Fitting a minibinder to ribosomal protein uS4

A protein surface that mixes nonpolar side chains with positive charges poses a double problem: a partner must cover the greasy parts closely while leaving the charged groups either solvated or paired. The site considered here, on small ribosomal subunit protein uS4 from the Patescibacteria group, sets proline, leucine, isoleucine and methionine beside arginines. All structures and effects below come from a prediction model, with no laboratory measurement.

The target sequence is MYDKCQTQKYMLSEAKHSKSFRGRRKNVTDFGKQLIEKQRVRFAYGISERQLRKCVEEAHRVAILGVDPKLRMIEQLEMRLDNVVYKLGFAPSRRAARQMVSHGHVLINGVRTTIPSRTVFEGDVITVRERTRALPIMETIKKGVEEASVPTWMVFDLKKFEGKVTAKPTVLNTETPGAVEAILEFYSR

The 64-residue starting binder is GFDDLTDEQKAVVRKFRKAVKEIEENPSKYPSEDDRAFAIDYHRLDGQDELDVDESEFRALLDA

The binder presents its second helix and the preceding loop to two stretches of the target, roughly F90 to H105 and R131 to I141. Each step mutates the parent sequence, meaning the best design so far, and is judged against it. Positions up to 64 named below belong to the binder, and higher ones to the target.

The first step is Y30R, in the binder loop, where the tyrosine rests against target P136. The model expects binding to fall steeply and finds no reliable placement for the variant. Aromatic rings stack well on proline, and a flexible, charged arginine is probably a poor substitute.

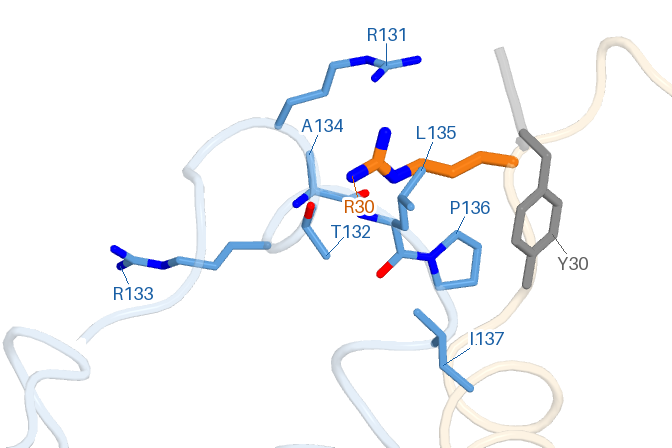
Y30R, overlaid on the parent pose near target L135, P136 and I137, with the old side chain gray, the new one orange and the target blue. Throughout, dashed lines are the polar contacts of just the one model drawn; the text goes by what most predictions agree on, which may be fewer bonds.

Y30K+L45S changes the same tyrosine along with a second-helix leucine that lies against target R95, A96 and Q99. The variant is predicted to bind far less strongly than the parent sequence, again without a dependable pose. Losing the ring could be enough, as the previous step suggests, so the serine cannot be judged separately.

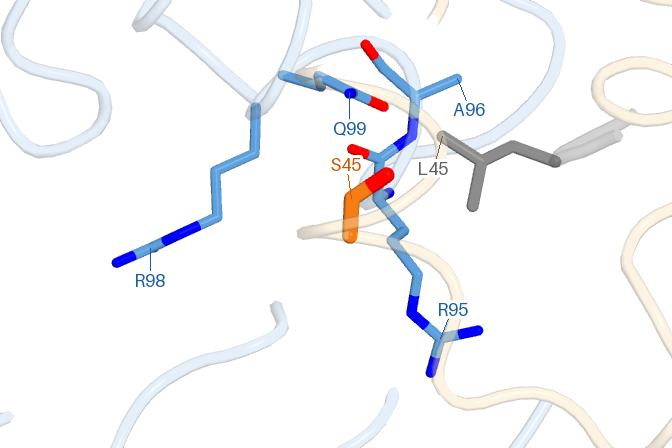
L45S, overlaid on the parent pose beside target R95, A96 and Q99.

D46N removes the charge from a second-helix aspartate touching target P92. Interaction is predicted to be disfavoured. The asparagine still touches P92, so the contacts offer no explanation.

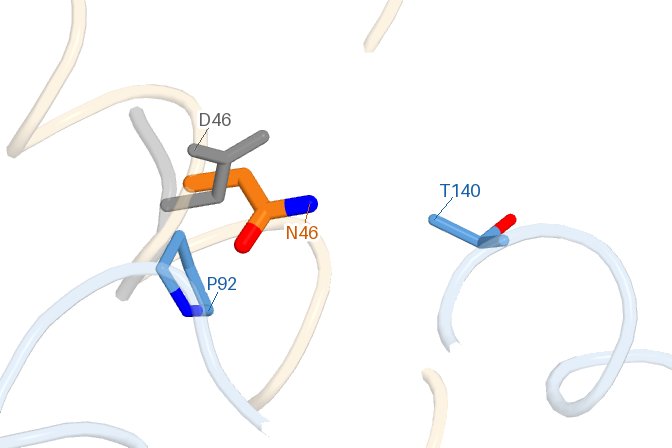
D46N with target P92 and T140.

F38N replaces a phenylalanine on the same helix that nestles among target M100, H105 and I137. Much of the predicted affinity is lost, and the model cannot dock the variant with confidence. A small polar amide presumably leaves this largely nonpolar recess unfilled.

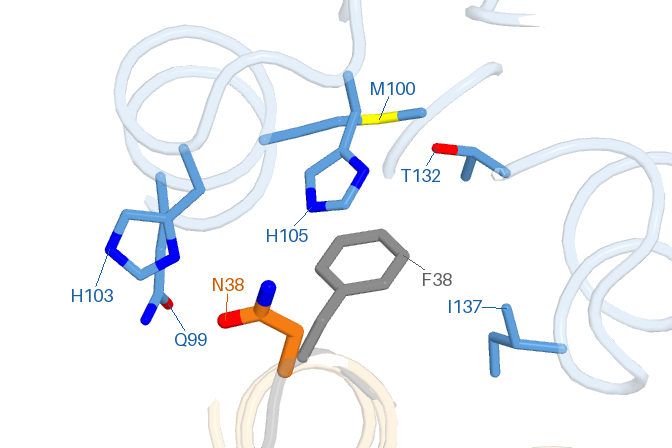
F38N, overlaid on the parent pose among target M100, H105 and I137.

D49R reverses a charge farther along the helix, where the aspartate meets target S93. The model expects binding to rise, and the variant becomes the parent sequence. R49 lies against target P92, and binder Y30 picks up a contact with L135. No salt bridge appears, so the benefit may come from the arginine's long aliphatic stem covering the proline.

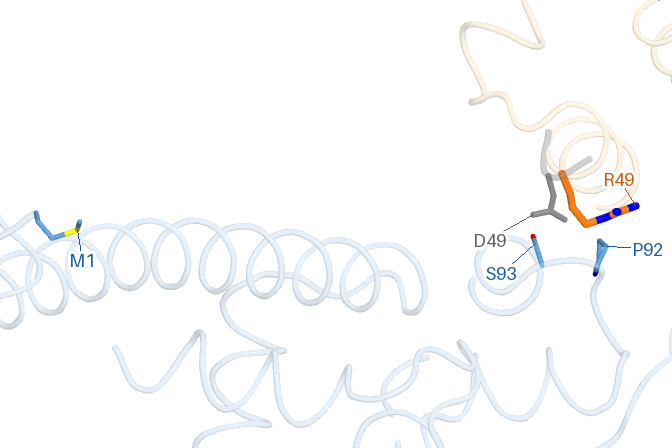
D49R near target P92 and S93.

L45A trims the leucine that faces target R95, A96 and Q99. This variant is predicted to bind more strongly than its parent and is carried forward. The binder shifts, bringing A45 against target P92. Binder Y42 gains contacts with F90 and T140, and E55 forms a salt bridge with R95, while hydrogen bonds from S32 to R131 and from D41 to Q99 disappear. The leucine seems to have been propping the helix away from a better fit.

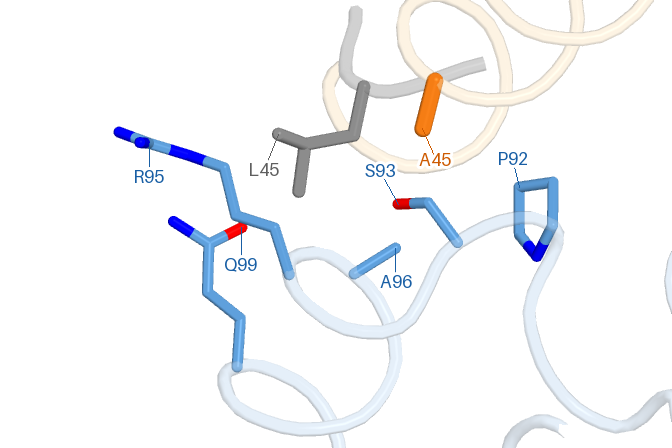
L45A with target P92, R95, A96 and Q99.

D46M+Q48E alters the aspartate on target P92 and a second-helix glutamine with no persistent target contact. Interaction is predicted to be favoured, and both mutations enter the parent sequence. M46 spans P92 and T140, and E48 pairs with R95. Binder D41 also bridges to that arginine, which now has three carboxylate partners, including E55. Charge pairing and extra nonpolar contact are both plausible causes, and this step cannot separate them.

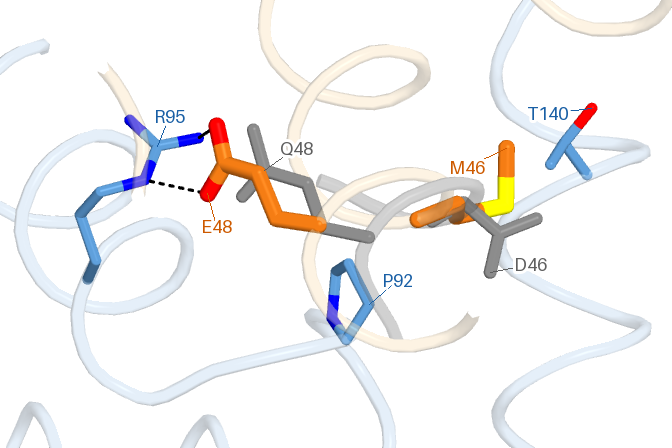
D46M+Q48E with target P92, R95 and T140.

F38M+E48K changes the phenylalanine, by now touching target M100, H105, T132, I137 and I141, and the glutamate paired with R95. Predicted affinity drops sharply. M38 no longer reaches T132 or I141, and K48 puts a positive charge next to R95. The D41 salt bridge and the hold of Y42 on target F90 also go. Poorer filling and charge repulsion may both contribute.

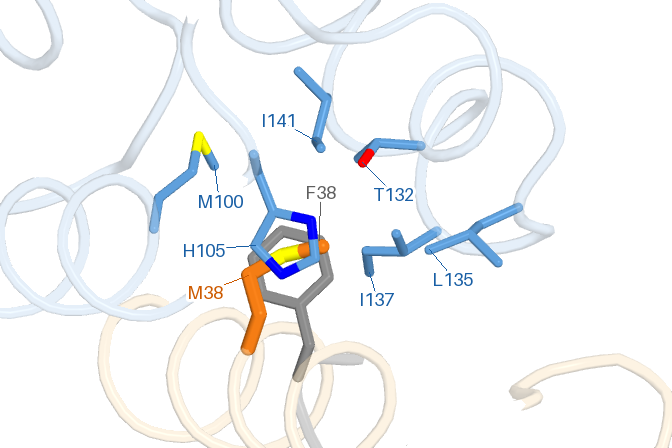
F38M among target M100, H105, T132, I137 and I141.

A39P+E55D mutates a second-helix alanine against target I137 and the third-helix glutamate that bridges to R95. The model expects binding to fall a long way. P39 and D55 keep those contacts, but Y30 and Y42 lose their hydrogen bonds to the target backbone, at I137 and F90 respectively, and binder D34 finds H103 and H105. Proline lacks the amide hydrogen a helix uses, so distortion is a reasonable suspicion, though either mutation could be responsible.

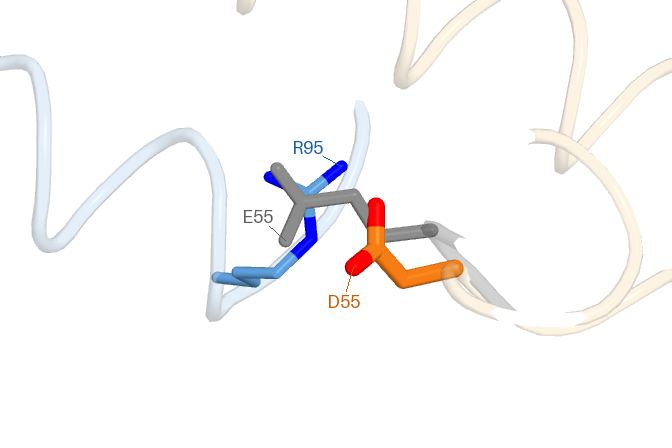
E55D beside target R95.

Y42K replaces a second-helix tyrosine that donates a hydrogen bond to the backbone of target F90 and touches F90, A91, P92, I137, T140 and I141. The variant is computed to bind much less strongly than the parent sequence, and no trustworthy complex emerges. The tyrosine spans both stretches of the site, and lysine probably cannot replace its broad ring or tolerate such nonpolar surroundings.

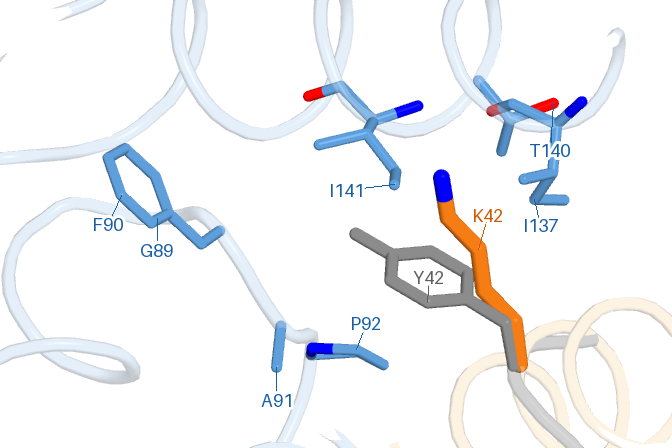
Y42K, overlaid on the parent pose among target F90, A91, P92, I137, T140 and I141.

K29R exchanges one basic residue for another where the binder loop meets target P136. Interaction is predicted to be essentially unaffected, and the parent keeps its lysine. Arginine makes the same contact, which either long side chain can apparently supply.

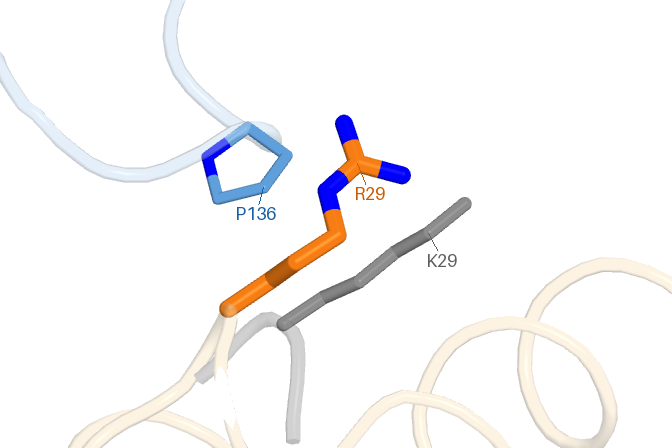
K29R beside target P136.

A45L puts leucine back in place of the alanine on target P92. Affinity is lost in the prediction, so alanine stays. The leucine lies against R95 and A96, binder D41 trades its salt bridge with R95 for a hydrogen bond to Q99, and Y30 loses its bond to the I137 backbone. Bulk here again appears to change how the helix sits.

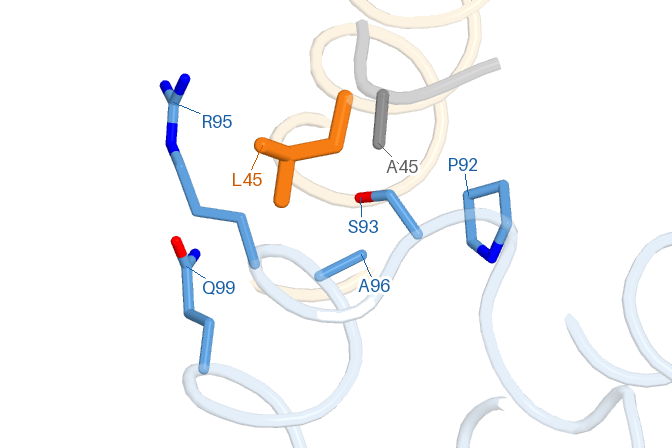
A45L with target P92, R95, A96 and Q99.

A45W+E48Y introduces aromatic rings in place of that alanine and the glutamate paired with target R95. The model expects binding to fall. W45 touches P92, A96 and M100 and hydrogen bonds to Q99, but Y48 makes no lasting contact, and binder Y30 and A39 lose their contacts with I137. The tryptophan's new contacts evidently do not make up for the losses, although blame cannot be divided between the mutations.

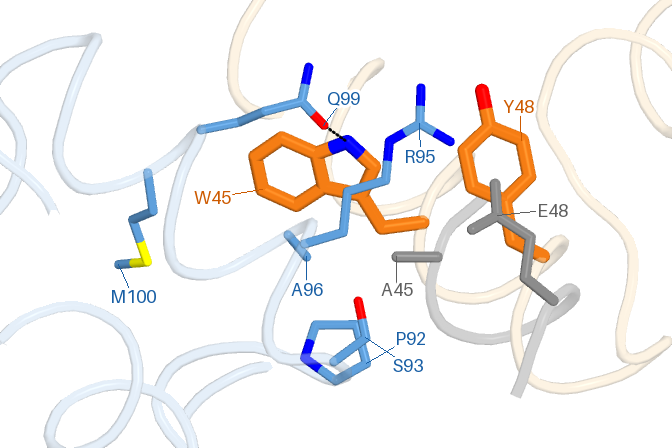
A45W+E48Y near target P92, R95, A96, Q99 and M100.

D35E lengthens a second-helix aspartate that pairs with target R131 and touches L135. The variant is predicted to bind about as strongly as the parent sequence, which is retained. Both contacts survive, suggesting room for an extra methylene.

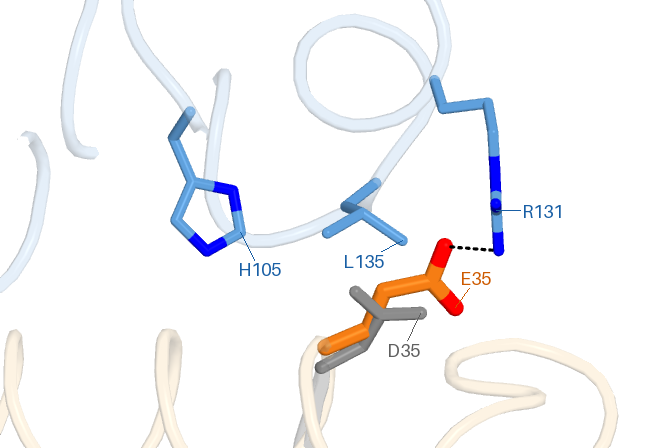
D35E with target R131 and L135.

M46N substitutes an amide for the methionine across target P92 and T140. Predicted interaction is little affected, and methionine remains in the parent. N46 touches only P92, so the T140 contact seems dispensable. This points indirectly to Q48E as the source of the earlier joint gain. Asparagine did worse than aspartate here in the starting binder, so its effect may depend on the neighbouring residues and pose.

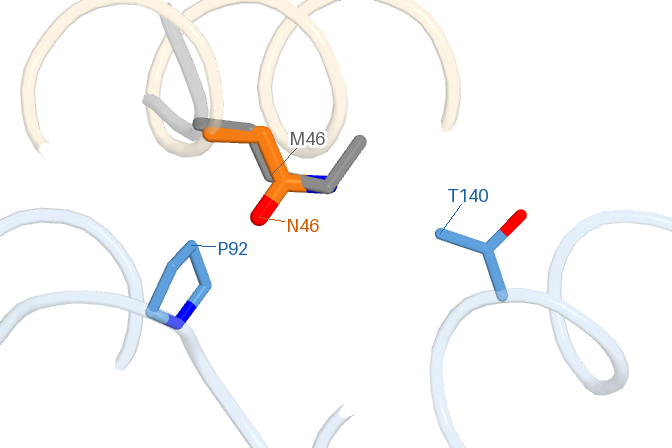
M46N with target P92 and T140.

E55D, now made alone, shortens the glutamate that lies along target R95 and bridges to it. Predicted affinity is neither clearly gained nor lost, and the parent is unchanged. D55 only grazes the arginine, but binder D41 and E48 may provide enough countercharge. The result implicates the proline in the large predicted loss with A39P+E55D.

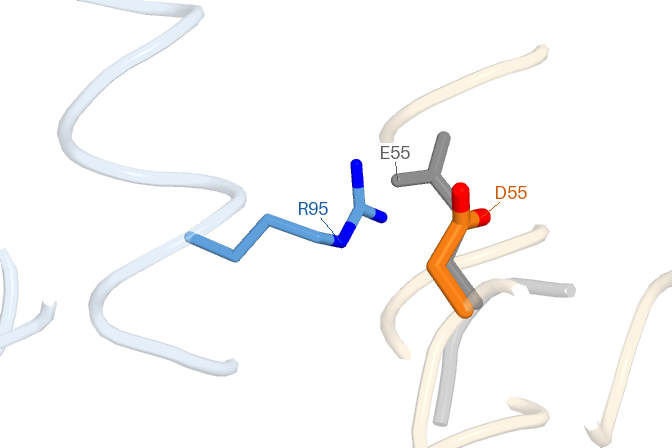
E55D and target R95.

D35N neutralises the aspartate that contacts target R131 and L135. The model expects binding to hold, and the mutation is not adopted. The L135 contact persists without the salt bridge, which perhaps earns little more than it costs to strip water from the two charges.

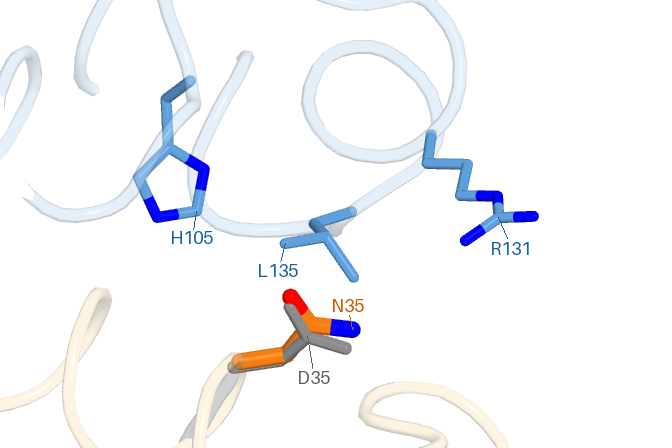
D35N with target R131 and L135.

A39L enlarges the alanine that sits against target I137. The variant is predicted to bind far less strongly than the parent sequence. L39 still touches I137, but binder Y30 loses both L135 and its backbone hydrogen bond, and F38 loses I141. The gap appears to suit a methyl group, with a larger side chain displacing the neighbouring aromatics.

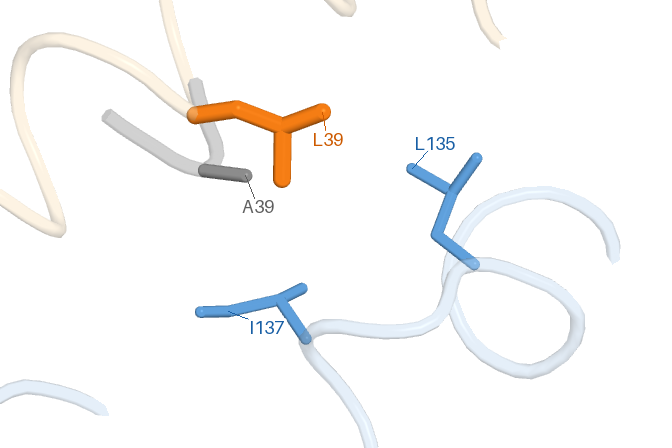
A39L beside target L135 and I137.

The best design overall is the one reached at the seventh step, carrying L45A+D46M+Q48E+D49R. Its interface is modelled with confidence, and it is predicted to bind far better than the starting binder.

Its sequence is GFDDLTDEQKAVVRKFRKAVKEIEENPSKYPSEDDRAFAIDYHRAMGERELDVDESEFRALLDA

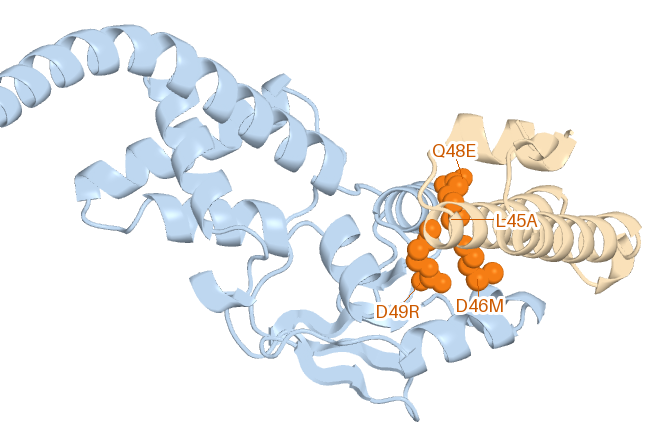
The final complex, with the target pale blue, the binder pale orange and the side chains that differ from the start as orange spheres.

The predictions favour an interface carried by three binder aromatics: Y30 on target L135 and P136, F38 in the recess between M100, H105 and I137, and Y42 between P92 and I137. Both tyrosines also hydrogen bond to the target backbone. Alanine is preferred at binder positions 39 and 45, apparently because it lets the helix lie close. Arginine does better than aspartate at 49, over target P92, and acidic residues at 41, 48 and 55 complement target R95, although the bridge from 55 is expendable. Positions 29, 35 and, in the improved binder, 46 accept some variation. The predictions argue against polar or charged replacements for the aromatics, bulk at 39 or 45, proline at 39 and, less certainly, a positive charge at 48.